# A nanobody at the surface of HypA

The target was HypA from Piscirickettsiaceae, a maturation factor whose family helps deliver nickel to hydrogenases. Its site combined a hydrophobic patch, formed by a helix and a strand, with neighbouring strands and loops bearing charged side chains.

Target sequence: MHEYSIVQALIEQCESLAQEHRACQVSKVSVKVGQLSGVEPYLLQTAFEAFKKTSEVCRRAELDMQIQAVEVFCLGCGETNRLSEHHYVCPACQSDRVTITDGKEMFLMQLEMA

Starting nanobody: QVQLVESGGGLVQAGGSLRLSCAASGNITKNYIMGWYRQTPGSQRELVATIASGIIILAGNTNYVDSVKGRFTISGDNAKNTVYLQMSSLKPEDTAVYYCNLKLIYPYDDSTYRYWGQGTQVTVSS

This is the structural model for those sequences.
């Protein structure tokens, strides 16, 4: 499952950062998940709950997800806008000349550690 | 306060190459998106390429407009908060002012924090 590999990478990053900061425990993992990242939030959460149990540092951690809406730059009016639909037109000027500027990535935003 | 410093523009013959760079300094978040836009007189600014930087869990952190795919390469040096645009097989249509852009990525903040460089002229003669 695609989300299993993502969670393994996420937990490895969390363990690495905990070691760098000499923390014994991660209590909260905050991620920003782009709508166009290909990540299913429910599946990511389920995979995180399963795999965190194999990590001494992360086994009590909570995953906190923020979903990043697609953000575009409009070539018609020069404005940045957020979109929530499959049809990408600028809501201000109706141009279909838009370019995706955010919403394709998954970032680790912060950790709470002890 | 964030500053963007661009360099590498100039005059080049069609088919030639240039390398642009943009260094960001100041209060920069761990995660950000940097990129290059270009503008010709009388036209709106258009995206050329972007690269995401920081702690990225997924592969595939670059994006290009179709007209430059295969000719331009964006890359980054995270230690220096610097991005590069390697431009090859340049065409007269690539003539424009190229602007660096930085979007800072904050936890729990949906506001758009974007900064622009001063621009650097790229001129491709036929």
């Amino acid at each position: 499952m695609h989300e299993y590999s993502i969670v393994q990478a996420l937990i490895e990053q969390c363990e690495s950062l905990a070691q760098e900061h000499r923390a014994c425990q991660v209590s909260k993992v905050s991620v920003k998940v782009g709508q166009l990242s290909g990540v299913e939030p429910y599946l990511l959460q389920t995979a995180f709950e399963a795999f965190k149990k194999t990590s001494e540092v992360c086994r009590r951690a909570e995953l906190d997800m923020q979903i990043q809406a697609v953000e575009v730059f409009c070539l018609g009016c020069g404005e940045t806008n957020r979109l929530s639909e499959h049809h990408y037109v600028c809501p201000a000027c109706q141009s279909d000349r838009v370019t995706i500027t955010d919403g394709k990535e998954m970032f680790l935003m912060q950790l709470e550690m002890a | 306060q964030v500053q963007l410093v661009e360099s590498g523009g100039g005059l080049v013959q069609a088919g030639g190459s240039l390398r642009l760079s943009c260094a960001a300094s100041g209060n920069i978040t761990k995660n950000y998106i940097m990129g290059w836009y270009r503008q010709t007189p009388g036209s709106q600014r258009e995206l050329v390429a972007t690269i995401a930087s920081g702690i990225i869990i997924l592969a595939g952190n670059t994006n290009y407009v179709d007209s430059v795919k295969g000719r331009f390469t964006i890359s980054g040096d995270n230690a220096k908060n610097t991005v590069y645009l390697q431009m090859s097989s340049l065409k007269p249509e690539d003539t424009a002012v190229y602007y660096c852009n930085l979007k800072l990525i904050y936890p729990y903040d949906d506001s758009t924090y974007r900064y622009w460089g001063q621009g650097t002229q790229v001129t491709v003669s036929s």

Every structure and outcome here came from computation, with no experimental measurement. Numbering runs sequentially along each chain rather than by an antibody scheme, and residues belong to the nanobody unless marked as the target's.

## CDR2 and CDR3 across the site

Step 1, A52K/Y106G/R114H, scored far below the starting design. A52 had rested against target E105 and F107, Y106 had made a backbone hydrogen bond to target K32, and R114 had paired with target E71. The variant could not be placed reliably, leaving crowding, loop flexibility and lost charge as possible causes.

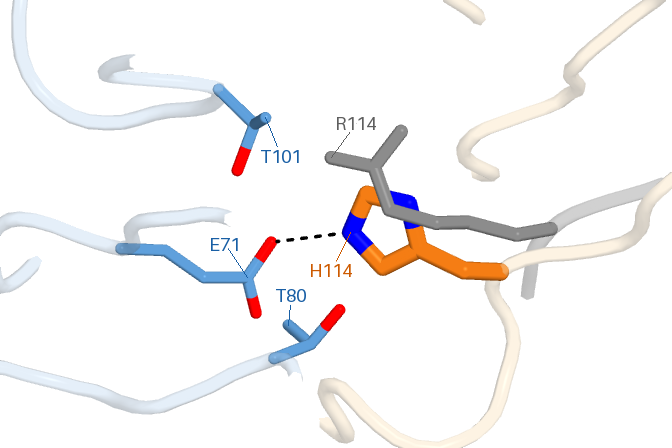
R114H near target E71, T80 and T101, with the old side chain gray, the new one orange and target residues blue. Each close-up shows one of several predicted models, with close polar atoms joined by dashes; some don't hold up in repeat predictions, and the text doesn't count them.

In step 2, I55V/D109F/D110L also scored far below the start. I55 had lain against target Q13 and L108, while D109 had been peripheral. No dependable pose emerged, but leucine could not have reproduced D110's salt bridge to target R82.

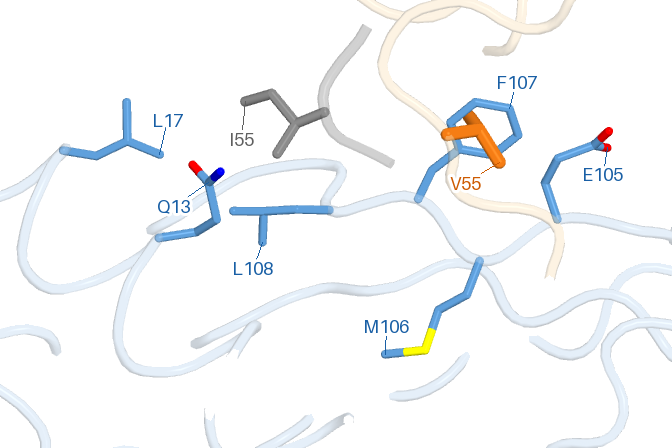
I55V overlaid on the earlier pose, near target Q13, L17 and L108.

I57E/P107K/D110S, step 3, scored far below the start. I57 had nestled among target I6, L10, M106 and L108, and P107 against target M109. Charges probably suited these hydrophobic surroundings poorly, although the modelled complex was too uncertain to show it.

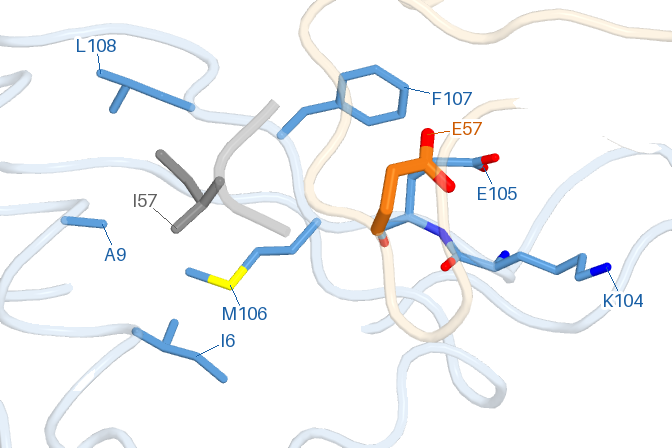
I57E overlaid on the earlier pose, near target I6, M106 and L108.

Step 4 made I56V alone and scored below the start. Removing a methyl group may have loosened the contact with target F107, but the variant's placement was unresolved.

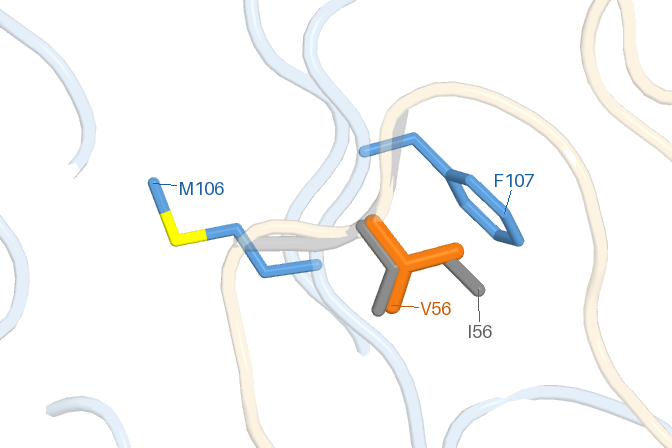
I56V beside target M106 and F107.

## CDR1 and its neighbours

With I33R, step 5 scored far above the start. Isoleucine had merely leaned on target D102. Arginine formed salt bridges with target D102 and E105, lay along target T101 and hydrogen-bonded to its backbone. Matching this acidic patch with a long, positive side chain apparently outweighed lost framework contacts with target F73 and L75. I33R was carried forward.

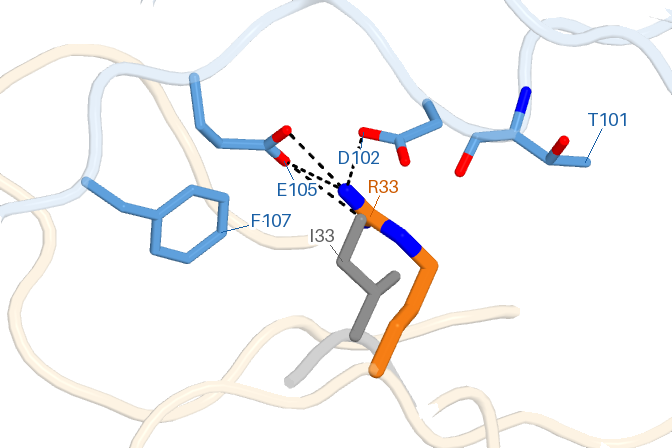
I33R among target T101, D102 and E105.

Step 6 added N31D/I55T/P107V and scored far below the I33R design. N31 had hydrogen-bonded to the backbone of target L108, I55 had touched that same leucine, and P107 had met target M109. Aspartate lacks asparagine's donor group and threonine is more polar than isoleucine, but without a trustworthy pose neither explanation could be checked.

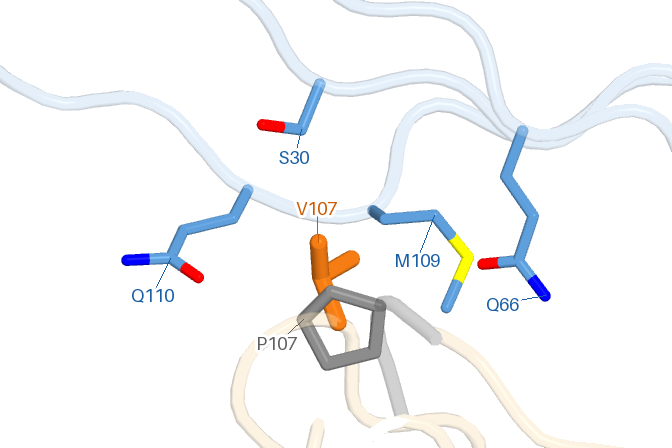
P107V near target Q66, M109 and Q110.

## CDR3 along the target strands

S53Y/I105L/Y108S scored below the best design so far in step 7. I105 had reached target F107 and M109, whereas leucine reached only the former. Serine gave up most of Y108's contact with target Q66, and position 53 remained marginal. N31's hydrogen bond also disappeared, so several losses may have contributed.

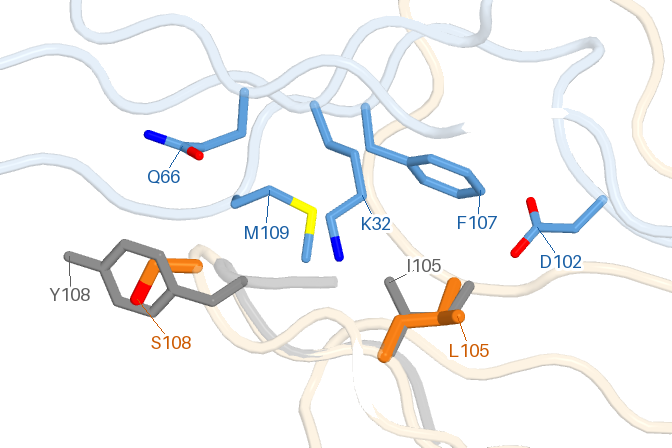
I105L and Y108S with target Q66, F107 and M109.

Step 8, I105V/D109T/R114S, scored far below the best design so far. V105 traded target F107 for target K32, to which T109 gained a backbone hydrogen bond. S114 lost the salt bridge to target E71, a plausible cost that was never tested alone.

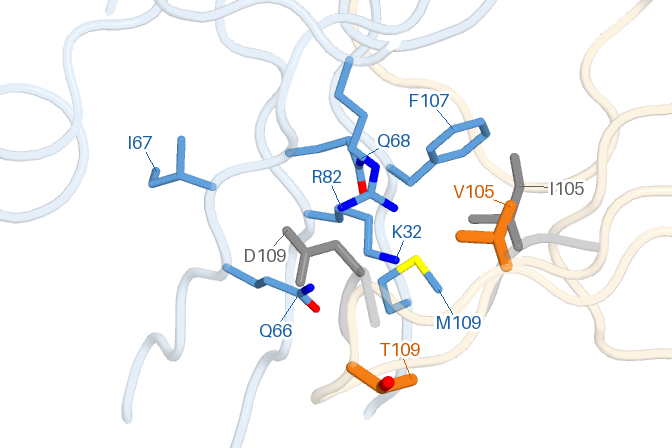
I105V and D109T with target K32, F107 and M109.

## CDR2 and CDR1 at the hydrophobic patch

In step 9, I55W/I57V/L104Q scored above the best design so far. The broad tryptophan ring left target Q13 and reached target L17 and M109, keeping its contact with target L108. V57 still touched target L10, M106 and L108, and both positions kept their backbone hydrogen bonds. Position 104 had no stable contact before or after. Wider hydrophobic coverage seemed the likeliest benefit, and all three substitutions joined I33R.

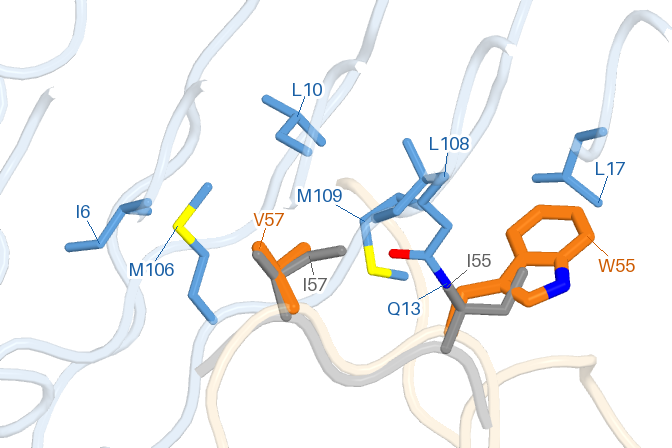
I55W and I57V with target L10, L17, M106, L108 and M109.

Step 10 introduced K30F/N31G/I56V, which scored far below this new best design. F30 gained contacts with target L108, M109 and Q110, and V56 touched target E105 and F107. Glycine, however, lost N31's hydrogen bond, and W55 came away from target M109. The added contacts apparently did not compensate.

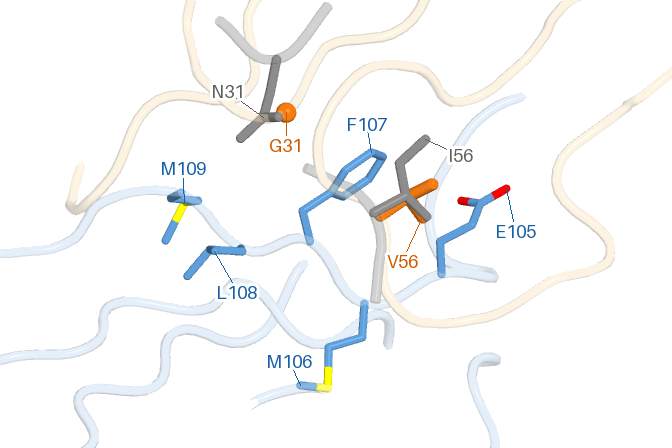
N31G and I56V near target E105, F107, L108 and M109.

## Around the charged target residues

For S53K/K103E/D110I, step 11, the score fell far below the best design so far. K103 had formed salt bridges with target E71 and D102, and glutamate now placed a negative charge beside both. I110 lost the link to target R82, while K53 only grazed target F107. Repulsion and broken charge pairs probably both mattered.

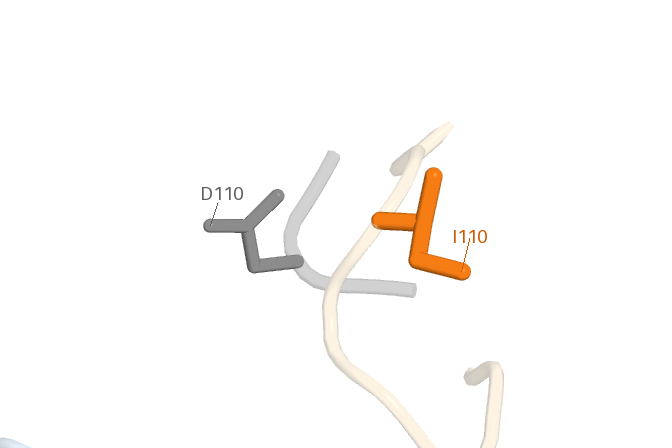
D110I with the old binder overlaid on the new pose and no target residue near enough to draw.

Step 12, A52Y/I105L/D110N, scored far below the best design so far. Tyrosine may have been too bulky where A52 met target E105 and F107, and asparagine removed the charge facing target R82. I105 had touched target F107 and M109, but an uncertain pose hid what its replacement did.

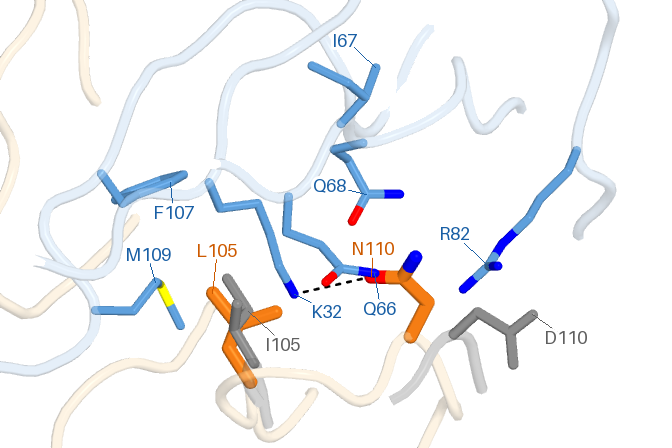
I105L and D110N with target R82, F107 and M109.

R33F/P107Q/S111W scored far below the best design so far in step 13. Phenylalanine could not preserve R33's salt bridges to target D102 and E105. P107 had contacted target M109, and S111 had only brushed target R82. No reliable arrangement was found, and the three effects could not be separated.

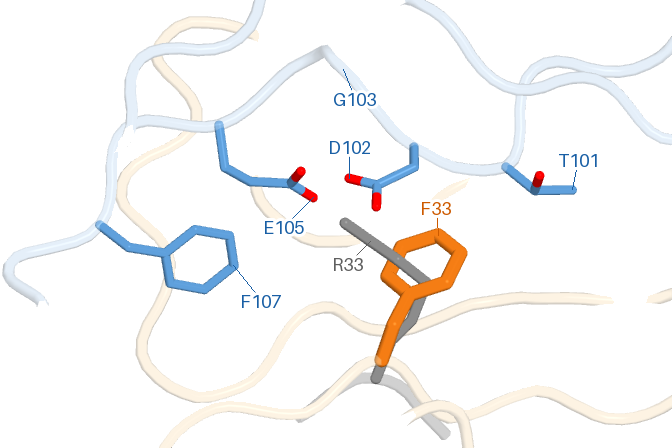
R33F overlaid on the earlier pose, near target T101, D102 and E105.

## Side chains facing the target's C-terminal strand

Step 14 tried L58R, which scored about level with the best design so far and was not kept. Leucine had touched target I6, S37 and M106. Arginine stayed against target S37 and hydrogen-bonded to its backbone, while its own backbone bonded to that of target M106. Polar contacts seemingly offset the hydrophobic ones lost.

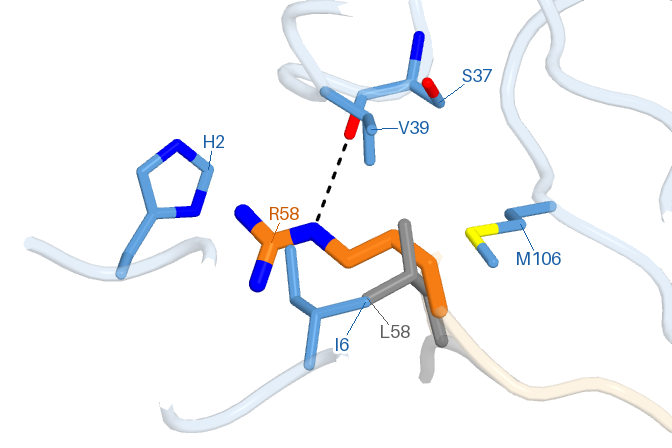
L58R near target I6, S37 and M106.

In step 15, N31F scored far below the best design so far. The ring touched target F107, L108 and M109, but the hydrogen bond to the backbone of target L108 vanished, as did W55's contact with target M109. Both losses had also accompanied glycine, suggesting that asparagine's particular fit mattered more than bulk.

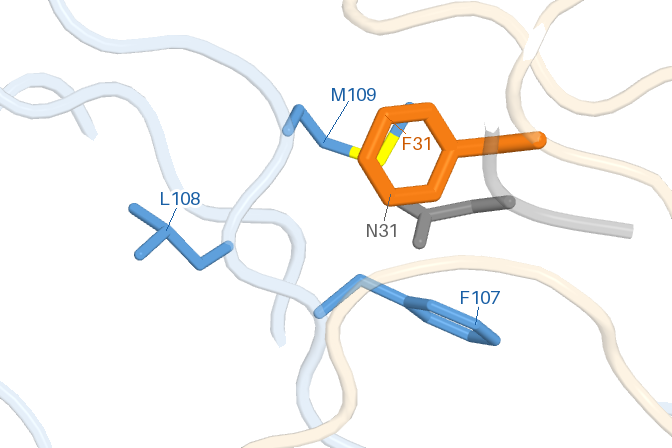
N31F beside target F107, L108 and M109.

The reversion W55I, step 16, scored below the best design so far. Isoleucine kept the backbone hydrogen bond and contact with target L108 but missed target L17 and M109, and V57 lost touch with target L108. This isolated a contribution from tryptophan, probably through its greater reach.

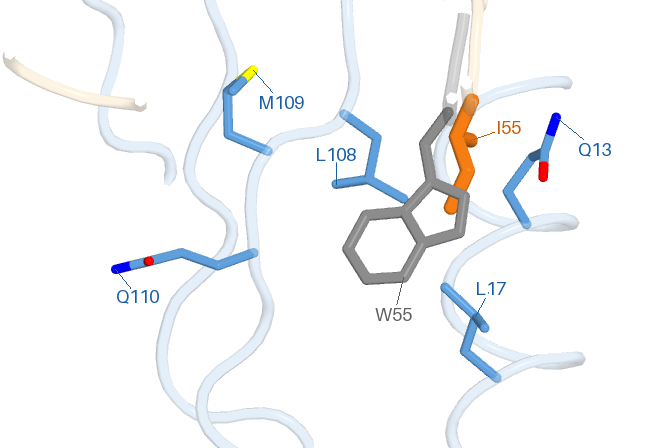
W55I with target L17, L108 and M109.

Step 17, I56F, scored far below the best design so far. Either side chain touched target F107, although V57 lost its contact with target L108. These modest changes did not explain so large a drop.

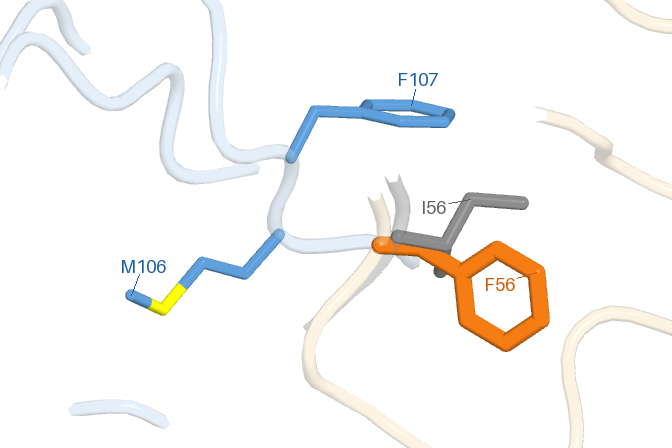
I56F beside target M106 and F107.

## The whole interface

The best design overall came from step 9 and carried I33R/I55W/I57V/L104Q. It scored far above the start, and its interface was predicted with moderate confidence.

Final nanobody: QVQLVESGGGLVQAGGSLRLSCAASGNITKNYRMGWYRQTPGSQRELVATIASGWIVLAGNTNYVDSVKGRFTISGDNAKNTVYLQMSSLKPEDTAVYYCNLKQIYPYDDSTYRYWGQGTQVTVSS

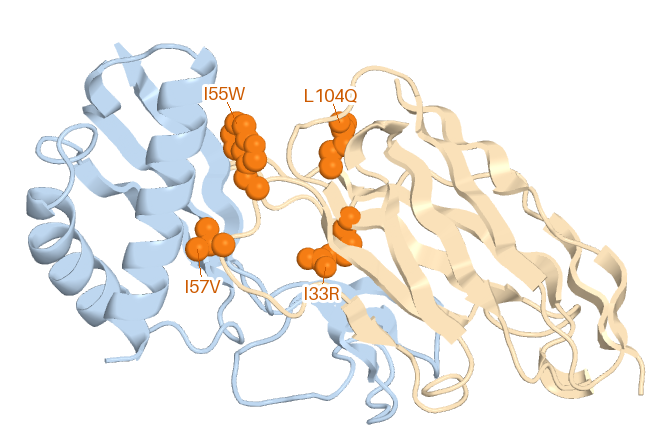
The final complex, with the target pale blue, the binder pale orange and side chains that differ from the start as orange spheres.

The predictions favored complementary charges. The clearest case was arginine at position 33, facing target D102 and E105. They also appeared to favor K103 and R114 near target E71, and D110 opposite target R82, although those positions changed only in combination with others.

At the hydrophobic patch, the predictions favored tryptophan at 55, reaching target L17 and M109, within a CDR2 whose backbone bonded to target M106 and L108. Isoleucine or valine served at 57, and 58 tolerated arginine. Neither I57V nor L104Q was shown to help alone.

The predictions also favored keeping asparagine at 31, probably for its hydrogen bond, and isoleucine at 56, where both smaller and larger replacements scored lower. They argued against phenylalanine at either position and, less directly, against putting charge into the hydrophobic patch or an acid beside target E71 and D102.